# Designing a minibinder for a prolyl-tRNA synthetase associated domain

The target is a prolyl-tRNA synthetase associated domain-containing protein from Alphaproteobacteria.

Target sequence: MSEEALRAAFADHGLAWNVLEHPAVFTVEESAAIHDALPGAHTKNLFLKDAGGAFWLVTVDHARRVDLKALAVAIGARKLSFGKAGDMERLLGVTPGSVTPLAAINDREGRVRVVLDAGLAEAARVNVHPLRNTATVGLPGRALLGLLADWGHEPLVATIPERAFAPPGAGAEQDAKFVPDTGGKSD

Starting binder: NDEFEYYLNFGFKDPINFYEFEAMLDLIRDDYEDGEITKEEFDKLMKMFKIEYPKFFAEYEYQERKRR

Structure prediction before any mutation:
Amino acid sequence: MSEEALRAAFADHGLAWNVLEHPAVFTVEESAAIHDALPGAHTKNLFLKDAGGAFWLVTVDHARRVDLKALAVAIGARKLSFGKAGDMERLLGVTPGSVTPLAAINDREGRVRVVLDAGLAEAARVNVHPLRNTATVGLPGRALLGLLADWGHEPLVATIPERAFAPPGAGAEQDAKFVPDTGGKSD
Amino acid sequence: NDEFEYYLNFGFKDPINFYEFEAMLDLIRDDYEDGEITKEEFDKLMKMFKIEYPKFFAEYEYQERKRR
Repeated sequence: MSEEALRAAFADHGLAWNVLEHPAVFTVEESAAIHDALPGAHTKNLFLKDAGGAFWLVTVDHARRVDLKALAVAIGARKLSFGKAGDMERLLGVTPGSVTPLAAINDREGRVRVVLDAGLAEAARVNVHPLRNTATVGLPGRALLGLLADWGHEPLVATIPERAFAPPGAGAEQDAKFVPDTGGKSD
Repeated sequence: NDEFEYYLNFGFKDPINFYEFEAMLDLIRDDYEDGEITKEEFDKLMKMFKIEYPKFFAEYEYQERKRR
């Protein structure tokens, strides 16, 4: 599906097509500048597969450091892992980096289970990609639910669990980087 | 190893934003801590992501240092 199809769906729902063009950003500081220029909640999108073969698309506040193991429990999924680019393209018609809840327009059979963070569902404006990662469009969270319903989805609205902070020294080794070079486990 | 092969073939062919990159590395780290992948496999994946996404990887390292 094209960006034109998204614009038509927005118009059918009485939604303004307020797209911001932007370059890719690589740092938290760079992202903050973009976020400061756009009102509303900013998101990240995780395309996941569980051990039972189910596919999930989870949309959450960008700053939420998600506990994916706790998430599996909260949403009734088996052990979660990231979905492969081939499945993403086949099921959602997007590539890595362009994942968005709006990609559900390409999954009319509901093969991908959509999860929206409860805070986003209540937000007056949620900022998401319009099928490309060089642009952002905003809409009310409830309007996003309405679009998903029109496309054959009934998203799960849930509180997305956050990772617990692990203090220094809790399971860490002497090289304090996240790349462990000590304390490895055997196969 | 099925988990290692999965991550090796994940396919970061287009740019992603930092926060999605962060979630991926967090999951890989969790799998290492849980014994799903070995230290050697973990080190290979980290090297691969550093080469393929040097700016995102550098930001991940910076953010992890700030949390300490």

All structures and binding effects here are computed estimates, still awaiting experimental confirmation.

## The second, third and fourth helices

The p.Tyr32Gln/p.Glu36Trp/p.Phe56Trp/p.Tyr60Phe candidate shows essentially unchanged predicted binding, so the starting design remains the template. In helix 4, Trp56 keeps the contact with target Phe26 and adds a hydrogen bond to its backbone, while Phe60 leaves target Phe178. Loop residue Trp36 rests against target Lys79, and Gln32 makes no steady contact. Gains and losses may cancel as the binder shifts.

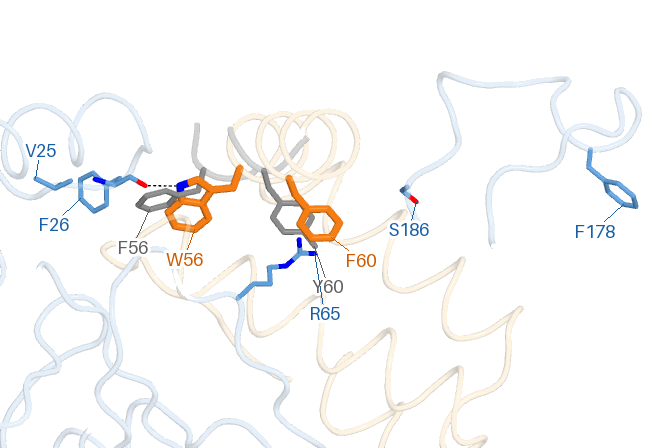
The p.Phe56Trp/p.Tyr60Phe edits near target Phe26, Arg65 and Phe178, with old side chains gray, new ones orange and target residues blue. Each close-up shows one of several predicted models, with close polar atoms joined by dashes; the description keeps to bonds found in a majority of the models.

Against the template, p.Tyr19Leu/p.Glu20Gln/p.Glu22Arg/p.Ile37Tyr is predicted to make a far poorer binder. No reliable placement emerges, so only the old contacts offer clues. In helix 2, Tyr19 lies against target Val28, Lys44 and His62, Glu20 bonds to the backbone of target Asn45, and Glu22 pairs with target Arg65. Reversing that last charge could be costly, but is not tested alone.

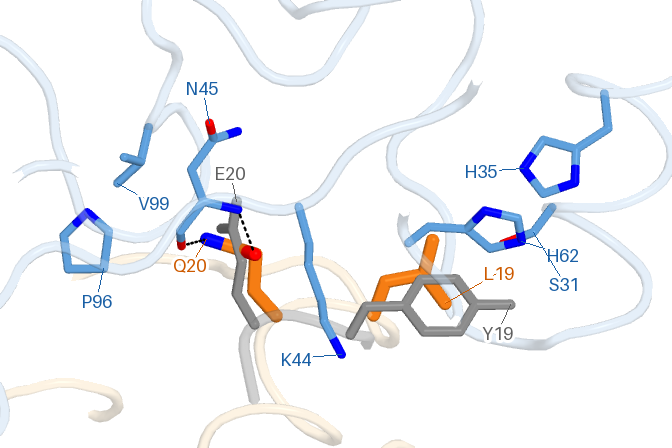
The p.Tyr19Leu/p.Glu20Gln edits near target Lys44, Asn45 and His62.

The predicted change in binding for p.Tyr60Met is a large increase, and this candidate becomes the template. Where tyrosine meets only target Phe178, methionine also reaches target Arg65. Its flexible chain may fit between them better than a ring, including the phenylalanine tried earlier. The binder also resettles, bonding Tyr7 to the backbone of target Phe82 and bringing Phe10 against target Lys84, although some Tyr19 and Glu20 contacts lapse.

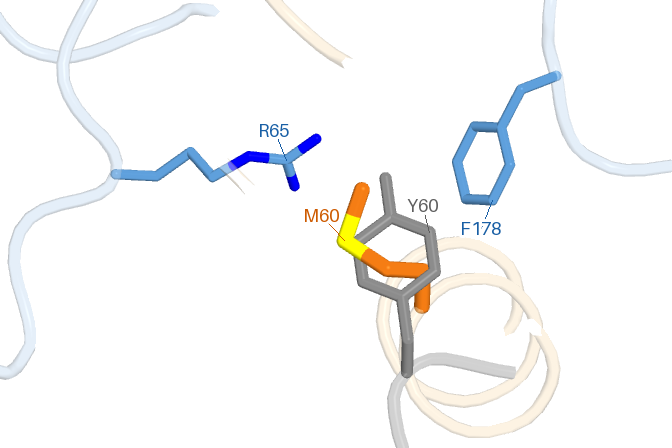
The p.Tyr60Met edit beside target Arg65 and Phe178.

In helix 3, p.Met46Ile is predicted to be unfavorable and is dropped. Both side chains touch target Phe178, but binder Leu27 loses its contact with target Leu80. The stiffer, branched isoleucine may disturb helix packing, though the contacts give no clear explanation.

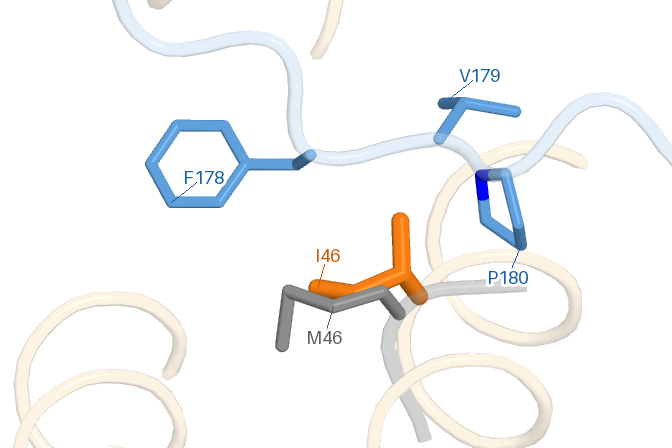
The p.Met46Ile edit near target Phe178, Val179 and Pro180.

Candidate p.Met24Ile/p.Phe56Leu/p.Tyr62Glu/p.Arg68Gln brings a predicted gain in affinity, and all its edits enter the template. Ile24 preserves helix 2's hydrophobic contact with target Phe82. Leu56 keeps target Thr27 but releases Phe26, and neighboring binder Lys55 gains a salt bridge with target Glu29. Neither Glu62 nor the terminal Gln68 touches the target steadily. No single edit can take the credit.

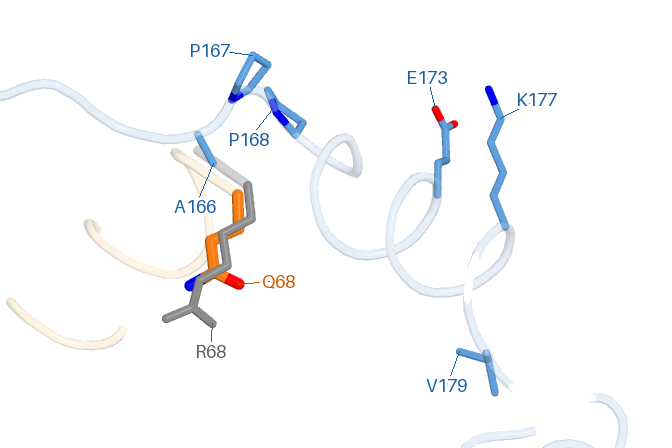
The p.Arg68Gln edit near target Pro168 and Glu173.

## The first helix and the target's Ser81–Lys84 segment

The model suggests that p.Tyr6Leu/p.Asn9Glu/p.Ile24Val/p.Glu59Tyr greatly diminishes binding, so the template stands. Leu6 gives up tyrosine's contacts with target Ser81 and Lys84 and its hydrogen bond to the Phe82 backbone. In helix 4, Tyr59 loses glutamate's bonds to the backbone of target Val28 and Glu29. Val24 still touches target Phe82, and Glu9 gains a salt bridge with target Lys84, apparently too little compensation.

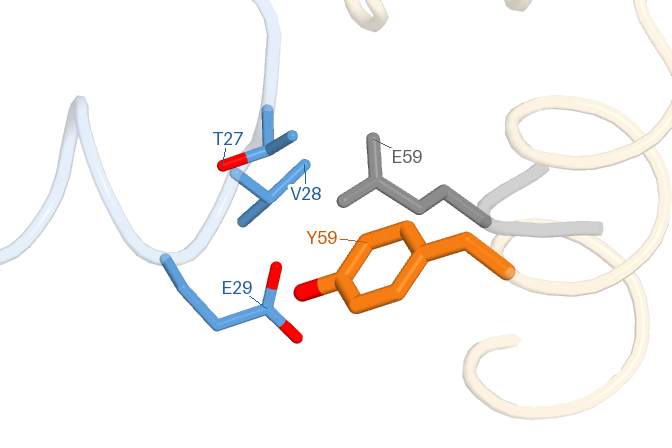
The p.Glu59Tyr edit beside target Thr27, Val28 and Glu29.

The p.Tyr6Leu candidate shows sharply reduced predicted binding and is set aside. Leucine only grazes target Ser81, and binder Tyr7 and Phe10 lose their holds on target Phe82 and Lys84, respectively. Tyrosine's long ring and hydrogen-bonding hydroxyl probably anchor helix 1. This edit alone could account for the preceding result.

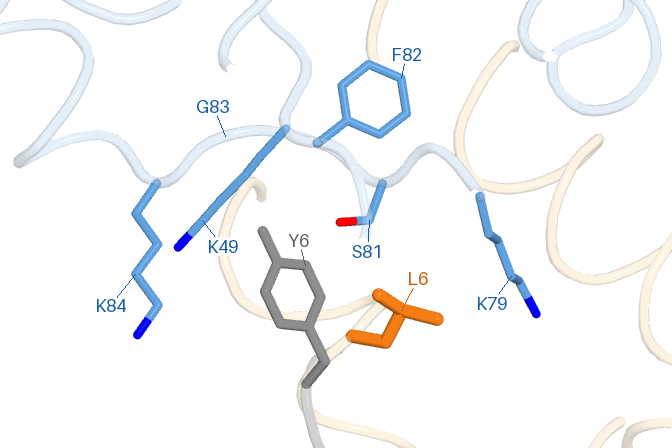
The p.Tyr6Leu edit beside target Ser81, Phe82 and Lys84.

## The charged surface around Arg65 and Lys69

Relative to the template, p.Glu64Arg is expected to leave a much poorer binder and is not kept. A salt bridge from helix 4 to target Arg65 gives way to neighboring positive charges. With binder Arg67 already close by, repulsion is a plausible cause.

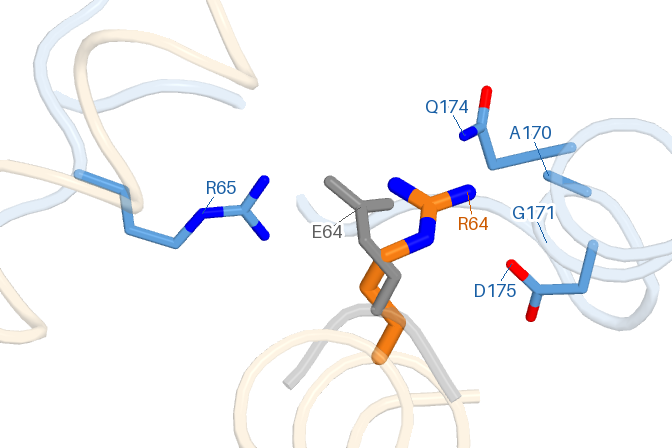
The p.Glu64Arg edit beside target Arg65.

For p.Phe18Met/p.Tyr19Phe/p.Asp30Arg/p.Glu59Gln, the computed change in binding is a large decrease, leaving the template in place. At the start of helix 2, Met18 loses the contact with target Val28 and the backbone pairing with Phe26, while Phe19 trades target His62 for Leu46. Arg30 bonds to the backbone of target Leu80, but forfeits the Arg163 salt bridge and approaches positively charged Lys79. Gln59 retains only a glancing contact with target Val28. Any of these could contribute.

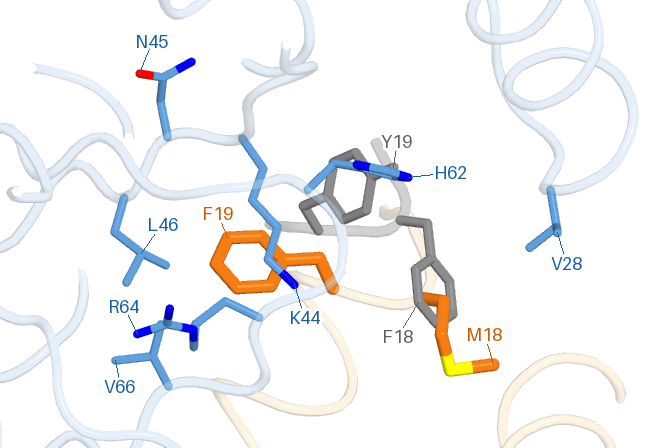
The p.Phe18Met/p.Tyr19Phe edits near target Val28, Lys44, Leu46 and His62.

At the end of helix 2, p.Asp34Glu is modelled as strongly unfavorable and is discarded. Both acids form a salt bridge with target Lys69, so the local contacts do not explain the result. Binder Tyr7, Phe10 and Ala23 each lose a contact, hinting that the extra methylene alters how the binder sits.

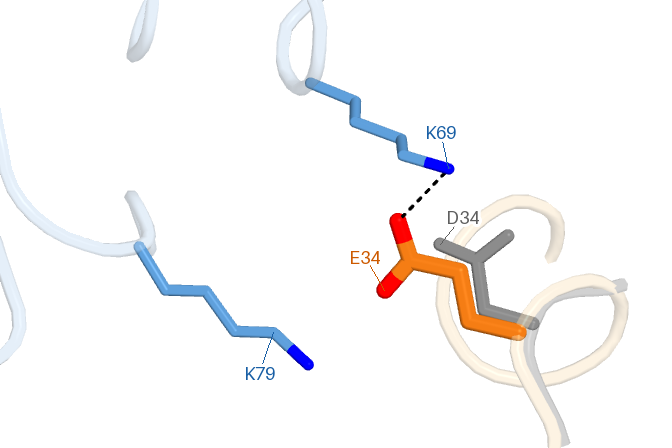
The p.Asp34Glu edit near target Lys69 and Lys79, with the old binder laid onto the new pose.

## The fourth helix and the target's Phe26–Glu29 segment

Candidate p.Leu56His gives no appreciable change in predicted affinity, and the template keeps leucine. Histidine contacts target Phe26 instead of Thr27. Binder Lys55 and Glu59 lose bonds to target Glu29, while Tyr6 and Asn9 gain bonds to target Lys84. Together with the earlier tryptophan and phenylalanine, this suggests a tolerant position.

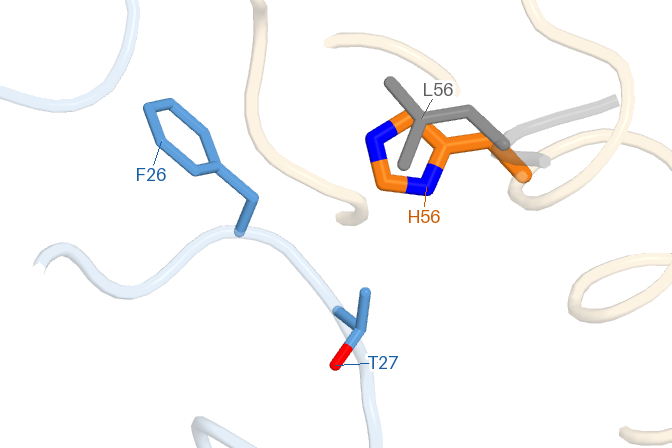
The p.Leu56His edit beside target Phe26 and Thr27.

According to the model, p.Glu3Phe/p.Glu59Pro/p.Gln63Asn/p.Arg67His likely weakens binding severely, and it is not adopted. The complex has no trustworthy predicted arrangement. The edits remove the acid that pairs with target Lys79, the glutamate that bonds to target Val28 and Glu29, and the arginine that rests on target Phe165. Proline, lacking a backbone NH, may also distort helix 4.

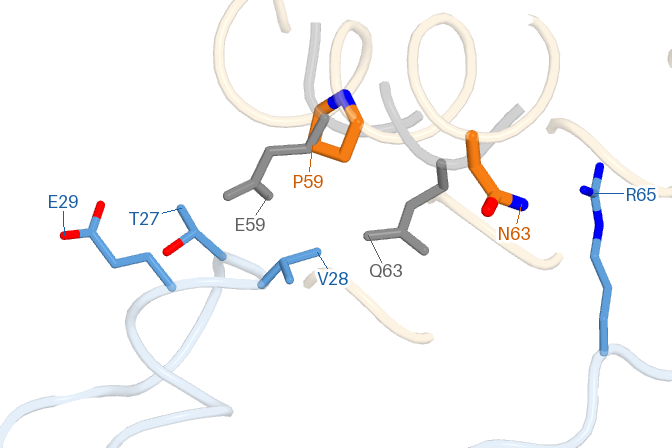
The p.Glu59Pro/p.Gln63Asn edits near target Thr27, Val28 and Glu29, with the candidate laid onto the template's pose.

## Contacts around Phe82, Lys69 and Pro96

The p.Tyr7Glu/p.Phe10Ala/p.Glu64Tyr/p.Arg67Val candidate shows much lower predicted binding and is passed over. Glu7 and Ala10 abandon target Phe82, and binder Tyr6 loses its hydrogen bond there too. Tyr64 reaches target Phe178 and Val179 but replaces the Arg65 salt bridge with a hydrogen bond, while Val67 makes no steady contact. Stripping aromatic rings from helix 1 may contribute, although these edits cannot be separated.

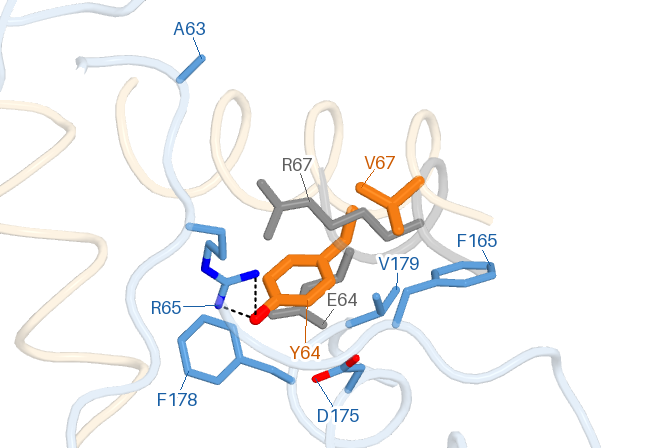
The p.Glu64Tyr/p.Arg67Val edits near target Arg65, Phe165, Phe178 and Val179.

Compared with the template, p.Tyr6Asp/p.Glu20Asp/p.Leu27Tyr/p.Glu59Gln is predicted to be a far weaker binder and goes no further. Asp6 loses the bond to target Phe82, and the shorter Asp20 loses target Phe82, Pro96 and Gly97. In mid-helix 2, the bulkier Tyr27 bonds to the backbone of target Val66 but releases Leu80 and Ser81. Gln59 keeps most of glutamate's contacts, making the other edits likelier causes.

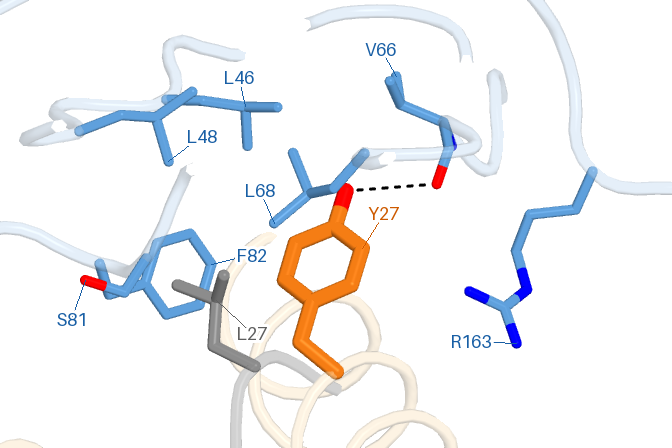
The p.Leu27Tyr edit among target Val66, Leu68, Ser81 and Phe82.

The expected change for p.Glu20Leu is a steep fall in binding, so glutamate stays. Leucine still touches target Phe82, but loses Pro96 and cannot hydrogen-bond to the Gly97 backbone. The binder shifts, and its Tyr6 and Tyr7 lose their bonds to target Phe82. As with aspartate, the result suggests that both reach and a polar tip matter here.

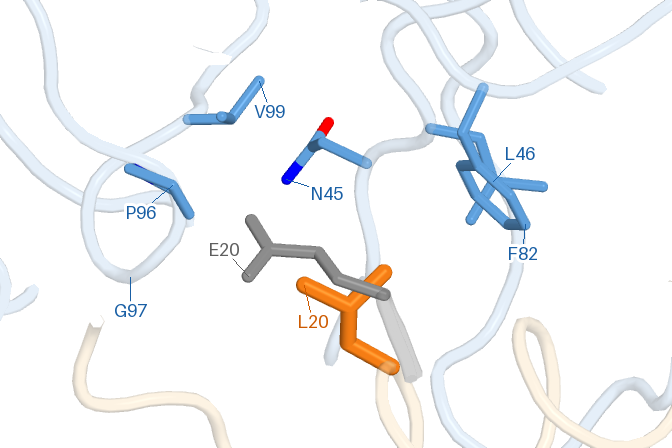
The p.Glu20Leu edit near target Phe82, Pro96 and Gly97.

The p.Asp34Val edit is computed to be highly unfavorable and is left out. Valine has no charge and loses target Lys69 altogether. Binder Asp31 takes up a salt bridge with that lysine, but helix 1 contacts again erode. Since glutamate also fares badly, position 34 seems to need aspartate's length as well as its charge.

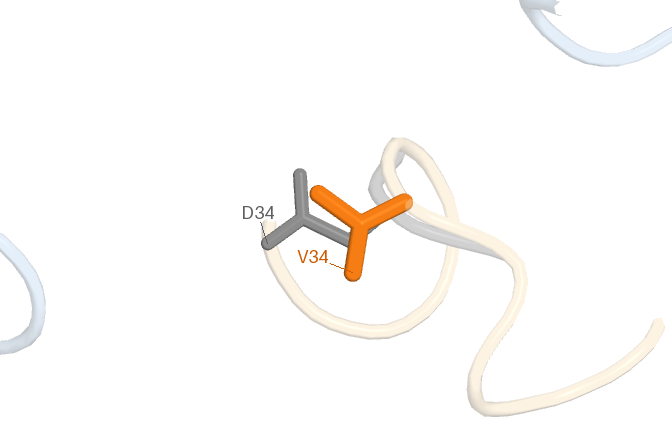
The p.Asp34Val edit, with the old binder laid onto the new pose and no target residue close enough to be drawn.

Candidate p.Ile16Lys carries a large predicted loss in affinity and is not retained. Isoleucine, in the loop before helix 2, rests on target Pro96, whereas the lysine variant cannot be placed with confidence. A charged side chain probably suits this nonpolar contact poorly.

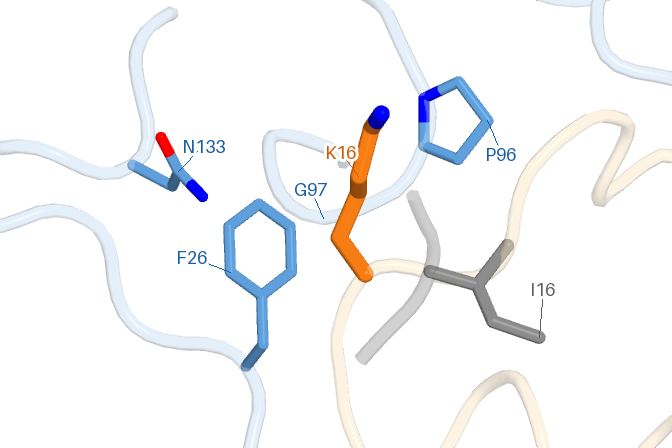
The p.Ile16Lys edit near target Phe26, Pro96 and Gly97, with the candidate laid onto the template's pose.

## What the target asks of a binder

The best design carries p.Met24Ile/p.Phe56Leu/p.Tyr60Met/p.Tyr62Glu/p.Arg68Gln. It is predicted to bind far better than the starting design, with a confidently modelled interface.

Final binder: NDEFEYYLNFGFKDPINFYEFEAILDLIRDDYEDGEITKEEFDKLMKMFKIEYPKLFAEMEEQERKRQ

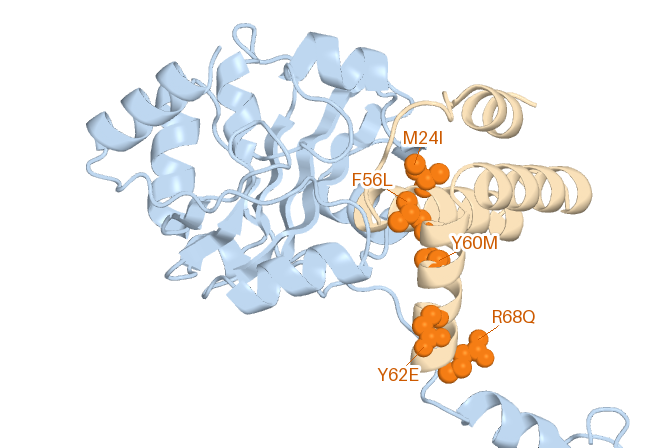
The final complex, with the target pale blue, the binder pale orange and side chains that differ from the start as orange spheres.

The predictions favor a binder that surrounds target Phe82 with aromatic and aliphatic side chains. Binder Tyr6 has the clearest support, while Tyr7, Phe10, Ile24 and Leu27 complete the patch but were edited only in combinations. Beside it, target Pro96 and Gly97 favor nonpolar Ile16 and the long, polar Glu20.

The target's basic surface favors acids, especially binder Glu64 opposite Arg65 and the short Asp34 opposite Lys69. Flexible methionine is preferred at binder positions 46 and 60. Binder Phe18 and Glu59 hold the target's Phe26–Glu29 segment, where position 56 tolerates some variety.

The predictions argue against positive charge at binder positions 16 and 64, and against replacing hydrogen-bonding side chains at 6 and 20 with leucine. Even conservative edits deserve caution, since a local contact can survive while distant ones are lost.